# Shaping a minibinder against a Gracilibacillus JAB domain

The target is a JAB domain-containing protein from Gracilibacillus, possibly a single domain of it. Its site combines hydrophobic side chains on strands and a helix with polar and charged residues around them.

Target sequence: MEKIIEVPFVIYQEIVKEGQNKLPNEACGLITGKSKKVLTFWPLVNEAHSSHRYYVSKEIVQQNLQKMYKKEEQLLAIFHTHPTTAPVPSPYDIKNHPDDSVDMVIVSYKFDQPKLKWYTKVSSQFKNISWSLVK

Starting binder, 69 residues in three helices: MKEIITDADRKEAQRLVKLLRKTKDKEKLRKILKKAKKLLEKIENAENYDSKMLIILLYVIETTAMKLQ

In silico complex, binder last:
Amino acid sequence: MEKIIEVPFVIYQEIVKEGQNKLPNEACGLITGKSKKVLTFWPLVNEAHSSHRYYVSKEIVQQNLQKMYKKEEQLLAIFHTHPTTAPVPSPYDIKNHPDDSVDMVIVSYKFDQPKLKWYTKVSSQFKNISWSLVK
Amino acid sequence: MKEIITDADRKEAQRLVKLLRKTKDKEKLRKILKKAKKLLEKIENAENYDSKMLIILLYVIETTAMKLQ
């Protein structure tokens, strides 16, 4: 069965802007909603570090998940960026992806314009699936 | 920061998510929660973890808490 994810233009802009703002470091976040409709993007990366390493705040993640449940949304995908490589899952991305029922979204900044790809796991392989930009 | 996150730890986090999705049994949910909290403590004392592992453990914890209400 083919799956087409609907991504509102304002949410798409939030996702791409977060990735842009974190360059040259990776960004990550939660993408939540209902069924095939994306409703909320939750950025997770803090940049206030002297160690050249970004991190994800436990408090922020917990707060966002609690808000997600209060909004009656579900976790659809975990987002991360590829600052310099194509929007294709690396072996590292595949190894560290936490669950078969949560999709993987990658935005690449390798090219002149950001490229967002949506992946779902089918028979132990991540498959690029269609998504559409909506109002 | 003395803990080292291993491949076994990563697989345990993934296993807990799968178990969480398959069960409504409150006793099993409490076991899942306990294991997730223990692994989270290990991550909080480690420097070599992937942020997705932190995200998924917190997802397990918050989802389990919701289901136990």
């Amino acid at each position: 069965m083919e799956k087409i994810i609907e991504v509102p233009f304002v949410i798409y802009q939030e996702i791409v802007k977060e990735g842009q703002n974190k360059l040259p470091n990776e960004a990550c976040g939660l993408i939540t909603g209902k069924s095939k409709k994306v409703l909320t993007f939750w950025p997770l990366v803090n940049e206030a570090h002297s160690s050249h390493r970004y991190y994800v705040s436990k408090e922020i993640v917990q707060q966002n998940l609690q808000k997600m449940y209060k909004k009656e949304e579900q976790l659809l995908a975990i987002f991360h960026t590829h600052p310099t490589t194509a929007p294709v899952p690396s072996p590292y991305d595949i190894k560290n992806h936490p669950d078969d029922s949560v999709d993987m979204v990658i935005v690449s900044y390798k090219f002149d314009q950001p490229k967002l790809k949506w992946y779902t796991k089918v028979s132990s392989q991540f498959k690029n699936i269609s998504w559409s930009l909506v109002k | 920061m003395k803990e080292i996150i291993t491949d076994a730890d990563r697989k345990e986090a993934q296993r807990l998510v799968k178990l969480l999705r398959k069960t409504k049994d409150k006793e099993k949910l409490r076991k899942i929660l306990k294991k997730a909290k223990k692994l989270l403590e290990k991550i909080e004392n480690a420097e070599n973890y992937d942020s997705k592992m932190l995200i998924i453990l917190l997802y397990v914890i918050e989802t389990t808490a919701m289901k136990l209400q």

All structures and changes in binding here are computed, not measured. Edits always name binder residues, and each candidate is built from the running best and compared with it.

## The three helices

What follows from R10→E + L40→V + E44→W + E47→L? R10 hydrogen-bonds to target N96 beside the like-charged K95, and E44 forms a salt bridge with target K58. L40 grazes that lysine, while E47 has no steady partner.

Prediction: The candidate ranks far lower. E10 pairs with target K95, but W44 only packs on K58, and helix 1 loses hydrogen bonds to target H97 and S101. These losses may outweigh the new charge pairing.

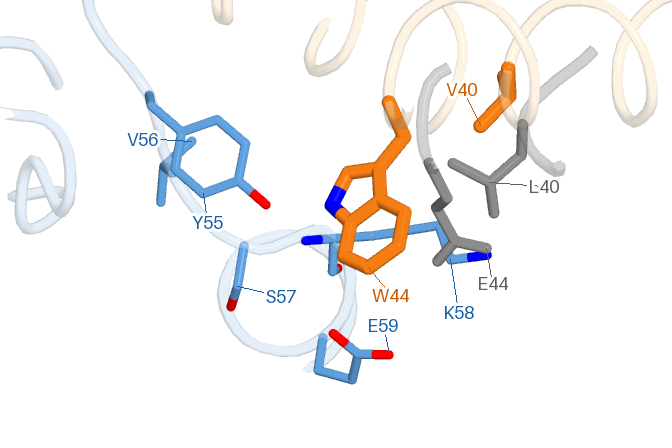
E44→W and L40→V near target Y55 and K58, with old side chains gray, new ones orange and target residues blue. Throughout, dashed lines are the polar contacts of just the one model drawn; only those that persist from model to model count as bonds in the text.

How does V17→N + L40→F + E44→Q + L54→F fare? V17 rests on target D99 and L54 on target V56, while L40 and E44 face target K58.

Prediction: The calculation strongly disfavors it. N17 hydrogen-bonds to target D99 and S101, and both phenylalanines pack on K58. However, the salt bridges from binder positions 7 and 44 disappear, a possible cause.

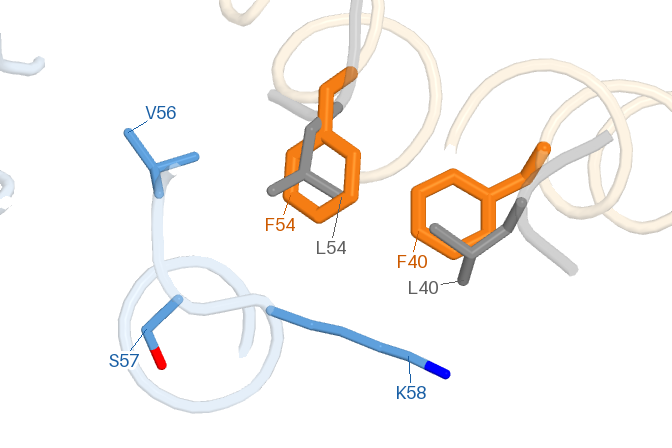
L54→F and L40→F beside target V56 and K58.

What about D50→L + I55→F + Y59→L + M66→W? On the target, D50 touches Y92 and N96, I55 touches L44 and I78, Y59 touches L65 and L75, and M66 touches Y69.

Prediction: This set ranks much lower. L59 and W66 keep the old partners, but L50 makes little contact, and F55 trades target I78 for L30 and V56. Altered fit in this hydrophobic pocket is one suspect among several.

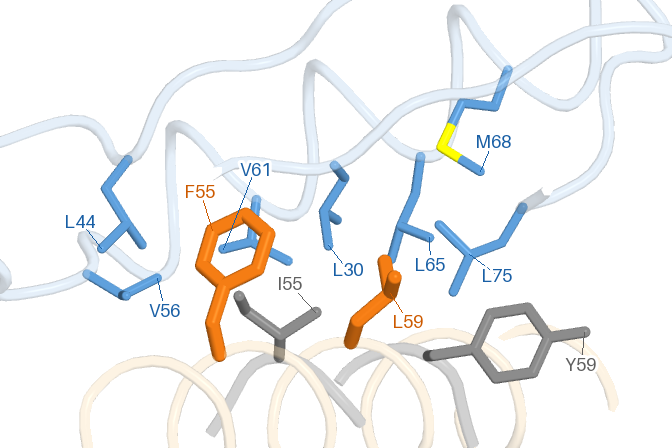
I55→F and Y59→L among target L30, L44, L65 and L75.

What does V17→N + K18→D + I55→W + M66→W do? V17, I55 and M66 have the partners just described, and K18 brushes target D99 and D100.

Prediction: Binding is far less likely, by the model. W55 reaches target V61, L75 and P98, the pose shifts, and helix 1 loses bonds to target K95 and N96. The large ring may be displacing the binder.

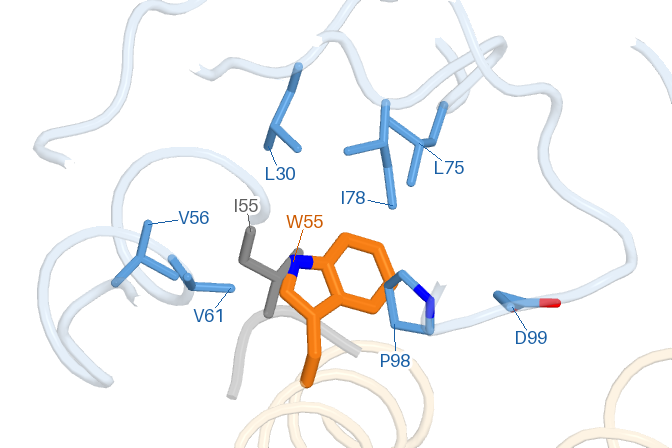
I55→W amid target L30, V61, L75, I78 and P98.

How does the model treat E44→D + I56→L + L58→I + E62→M? E44 pairs with target K58, I56 lies on target P98, and L58 meets target K58, V61 and Q62. E62 hydrogen-bonds to target Q62 and Q66.

Prediction: The edits are predicted to destabilize the complex greatly. The pose shifts, D44 loses the salt bridge, and M62 retains only packing on target L65. No single edit can be blamed, and the start remains the running best.

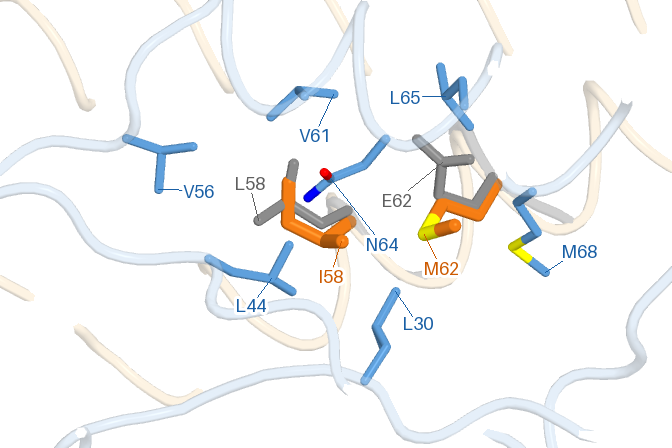
L58→I and E62→M near target V61 and L65, with the old binder laid onto the new pose.

## The loop and the polar rim

What happens with D50→S? This aspartate, in the loop before helix 3, hydrogen-bonds to target Y92 and packs on Y92 and N96.

Prediction: The candidate ranks higher and becomes the running best. S50 touches only target N96, but binder A13, Y49 and M53 gain packing on target P98, Y55 and N96, respectively. A small, uncharged side chain may let its neighbors settle closer.

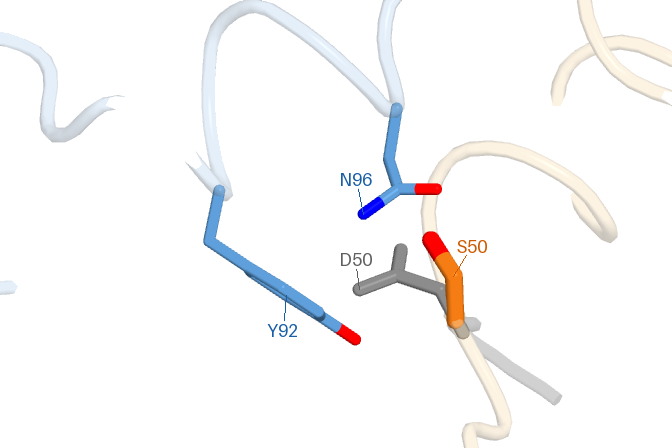
D50→S beside target Y92 and N96.

Does E41→D matter? E41, on helix 2, has no lasting contact with the target.

Prediction: The calculation disfavors it. D41 makes no steady contact either, though binder Y49 comes away from target Y55. Aspartate suits helices less well than glutamate, so the effect may be indirect.

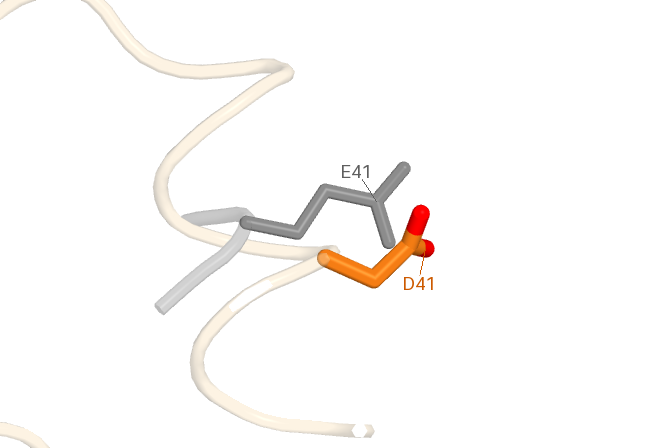
E41→D, with no target residue near enough to draw.

And E44→D alone? The glutamate forms a salt bridge with target K58.

Prediction: The ranking is essentially unchanged, and E44 stays. D44 keeps the bridge and packs on the lysine, suggesting that either acid can serve.

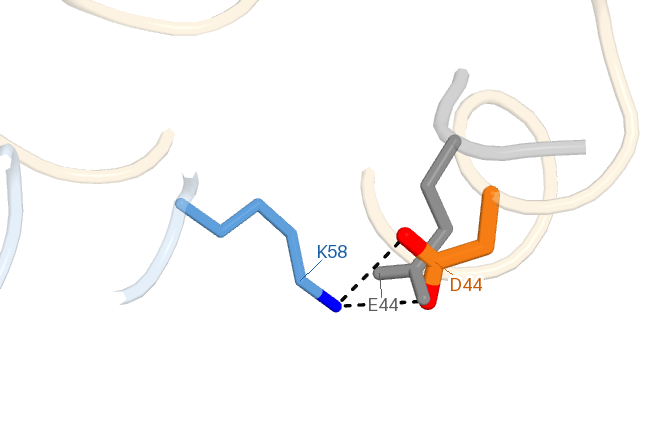
E44→D facing target K58, with the old binder laid onto the new pose.

What comes of A13→R + V17→A + E44→D + M66→I? These residues meet target P98, D99, K58 and Y69, respectively.

Prediction: The candidate ranks lower. R13 hydrogen-bonds to the backbone of target N96, A17 loses contact, and D44 and I66 keep their partners. Since E44→D alone is neutral, lost packing along target P98 and D99 is a plausible cause.

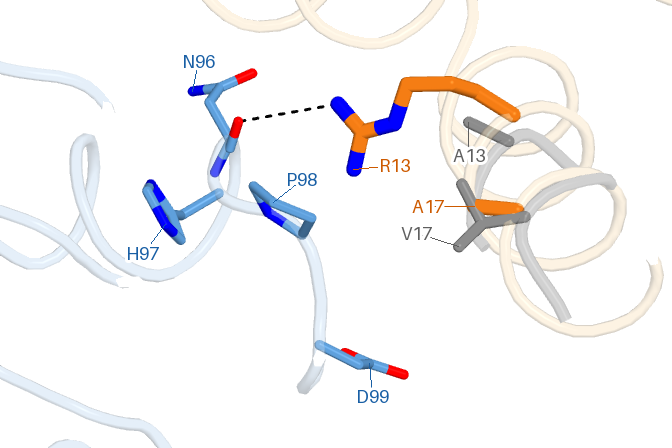
A13→R and V17→A along target N96, P98 and D99.

## Helix 3 and its flanks

What is the effect of R10→Y + S51→Y + L58→T + E62→T? R10 contacts target K95 and N96, and S51 contacts target V56. L58 and E62 line the target helix from K58 to Q66.

Prediction: It is strongly disfavored. The binder takes a different pose, with Y51 on target Y54 and V56, both threonines toward target L75, and Y10 nearly free. The combination apparently fits the earlier arrangement poorly.

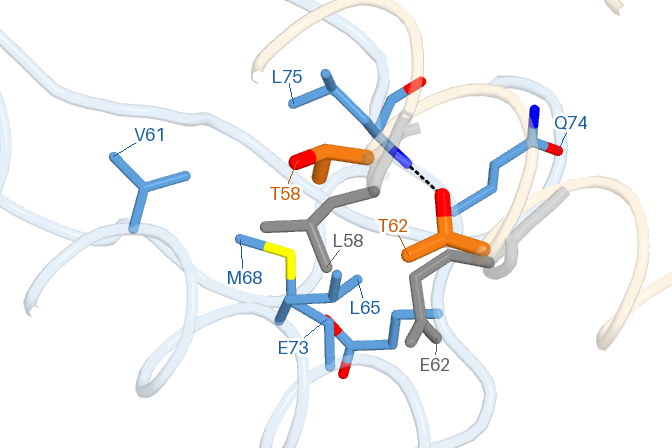
E62→T and L58→T near target L65, M68, Q74 and L75, with the old binder laid onto the new pose.

Where does S51→I + I56→S + L58→A + E62→V lead? S51 touches target V56, and I56 touches target I78, P98 and D99. L58 and E62 lie along the target helix, where E62 hydrogen-bonds to Q62 and Q66.

Prediction: These edits are predicted to stabilize the complex, giving a new running best. I51 packs on target C28, Y54 and V56, while S56 and A58 touch less and V62 packs without hydrogen bonds. Binder E44 gains a hydrogen bond to target Y55. More hydrophobic surface at position 51 and less bulk farther along may seat the helix better, though the credit is shared.

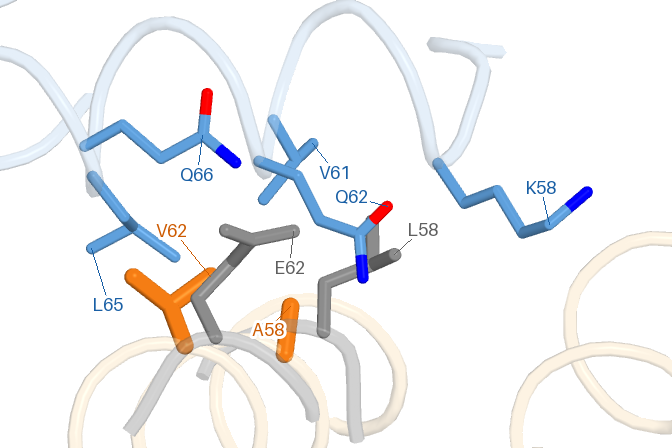
E62→V and L58→A against target V61, Q62, L65 and Q66.

How does L40→A + E44→A + A58→H + Y59→R compare? L40 and E44 contact target K58, E44 also holds target Y55, and A58 skims the target helix. Y59 packs on target L65, M68, L75 and V102.

Prediction: Binding is less likely, by the model. H58 hydrogen-bonds to target Q62, and R59 pairs with target D99, while binder R21 loses that bridge. The new bonds probably cannot repay the loss of aromatic packing and of helix 2 contacts.

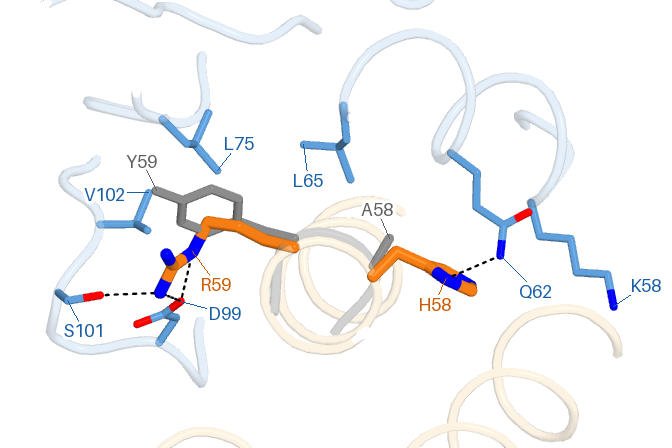
Y59→R and A58→H near target Q62, L75, D99 and V102.

What about K18→E + R21→I + E41→Q + K67→M? R21 forms a salt bridge with target D99 and packs on S101. The others only graze target D100, K58 and Y69, respectively.

Prediction: It ranks far lower. The model cannot place the binder reliably, so new contacts are unknown. Removing positive charge beside the target's acidic loop may be responsible.

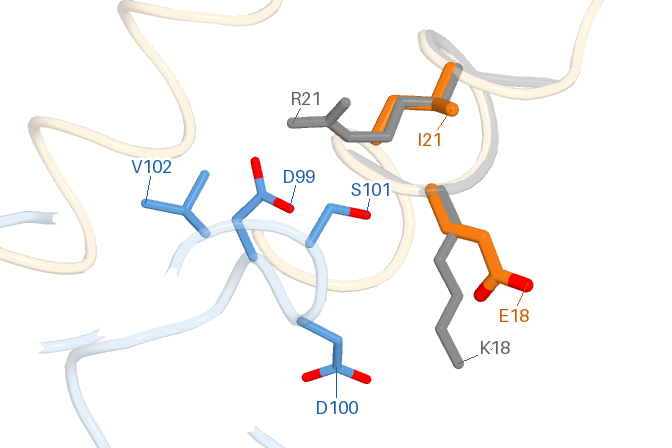
R21→I and K18→E near target D99, D100 and S101, with the variant laid onto the earlier pose.

## The first half of helix 3

What does I55→W do by itself? I55 sits among target L30, L44 and I78.

Prediction: A large destabilization is predicted. W55 leaves target I78 and extends toward V61, N64 and L65, while binder L40 loses target K58 and E44 loses target Y55. The ring seems a poor match for the pocket.

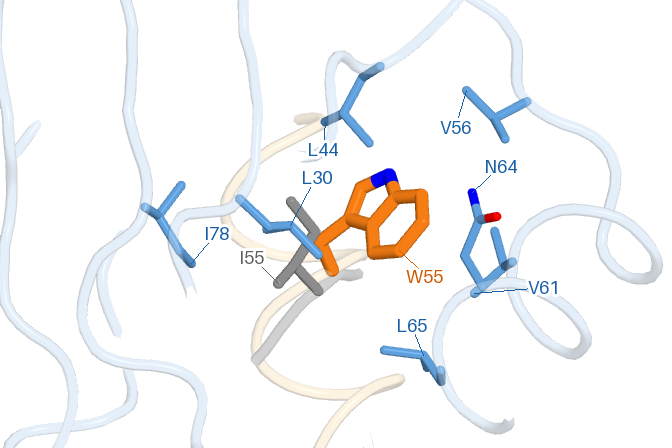
I55→W among target L30, L44, V61, L65 and I78.

How does M53→L fare? M53 packs on target N96 and P98 and shares a backbone hydrogen bond with N96.

Prediction: There is little to choose between them, so M53 stays. L53 keeps the backbone bond and the packing on target P98, which is probably enough.

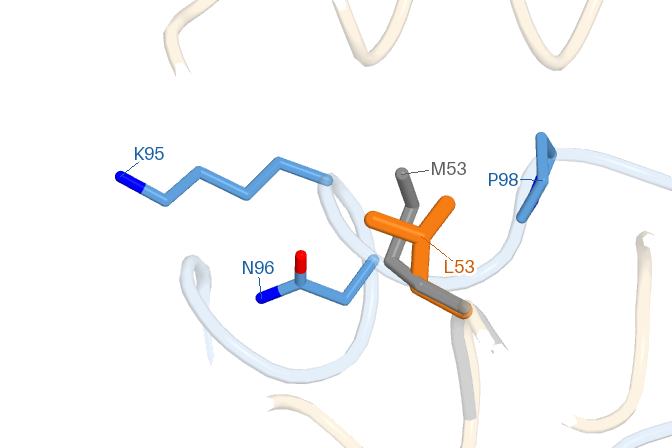
M53→L beside target N96 and P98.

And I55→M? Again the isoleucine starts against target L30, L44 and I78.

Prediction: The calculation heavily disfavors it. The pose changes, placing M55 on target C28, I78 and H80. Methionine is close to isoleucine in size, so taken with the aromatic variants, this suggests that the pocket prefers a compact, branched shape.

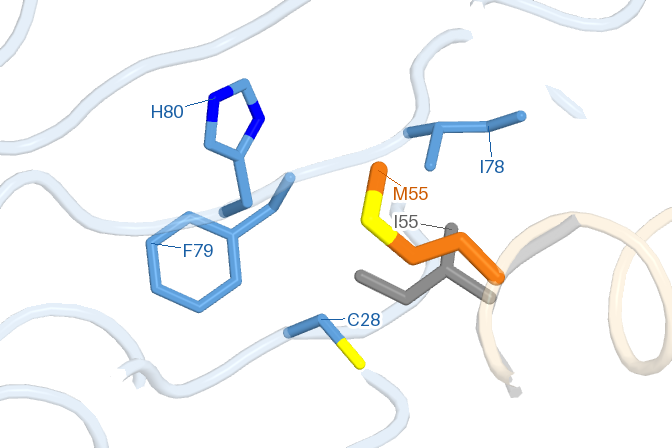
I55→M near target C28, I78 and H80, with the old binder laid onto the new pose.

What results from A58→E? The alanine lightly touches target V61, Q62 and L65.

Prediction: It ranks about level and is not carried forward. E58 packs on target V61 and Q62 without forming a salt bridge, so this position seems to have spare room.

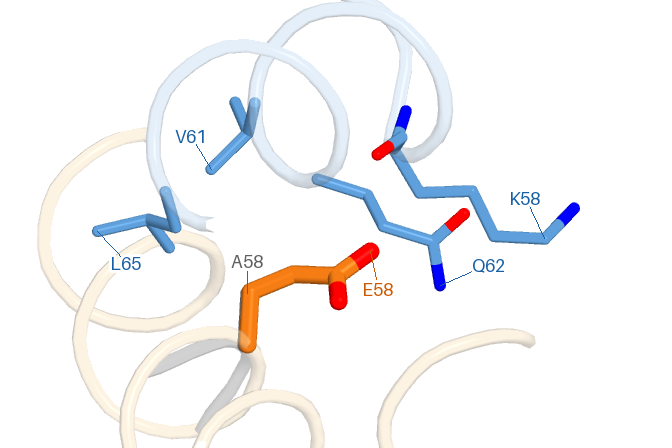
A58→E beside target V61 and Q62.

What changes with K52→Y? K52 packs on target H80 and D93 and forms a salt bridge with D93.

Prediction: The calculation is indifferent, and K52 stays. Y52 hydrogen-bonds to target H80 and adds packing on I78, H97 and M104, perhaps just offsetting the lost bridge.

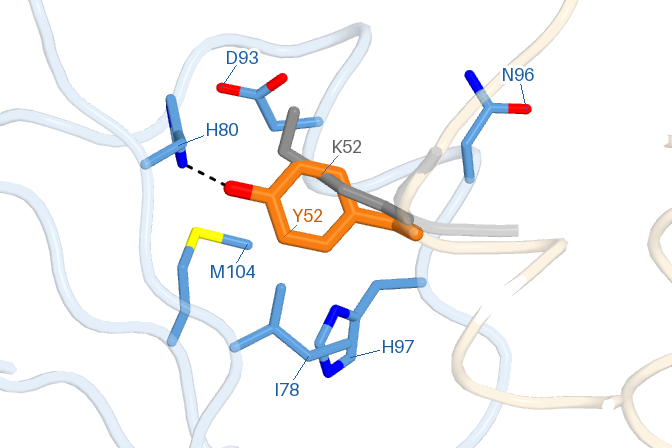
K52→Y among target I78, H80, D93, H97 and M104.

## The whole interface

The best design carries D50→S + S51→I + I56→S + L58→A + E62→V. It ranks far higher than the start, and its interface is predicted with confidence.

Final sequence: MKEIITDADRKEAQRLVKLLRKTKDKEKLRKILKKAKKLLEKIENAENYSIKMLISLAYVIVTTAMKLQ

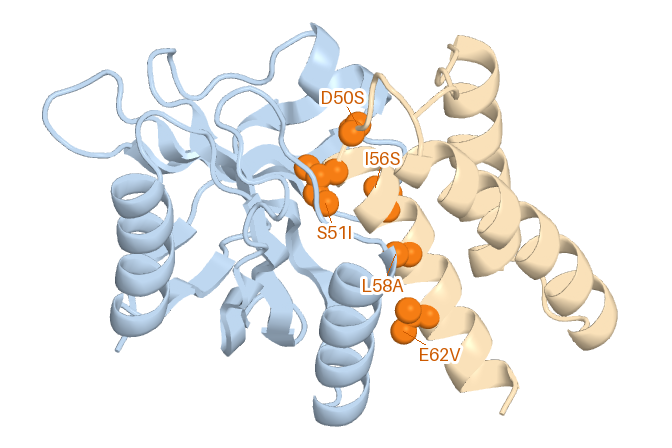
The final complex, with the target pale blue, the binder pale orange and changed side chains as orange spheres.

The predictions favor a hydrophobic center on binder helix 3. The clearest preference is for isoleucine at position 55, against target L30, L44 and I78. The best design also has I51 on target C28, Y54 and V56, and Y59 on target L65, M68, L75 and V102, though neither is tested alone.

Around this center, the calculation favors serine over aspartate at binder position 50 and, as a group with I51, smaller side chains at 56, 58 and 62. Tyrosine at 52, leucine at 53 and glutamate at 58 are tolerated without gain.

At the rim, the favored designs pair charges: an acid at binder position 44 with target K58, and binder R21 with target D99. The predictions argue against tryptophan or methionine at 55, aspartate at 41, and combinations that strip away these charge pairs, even when they add contacts elsewhere.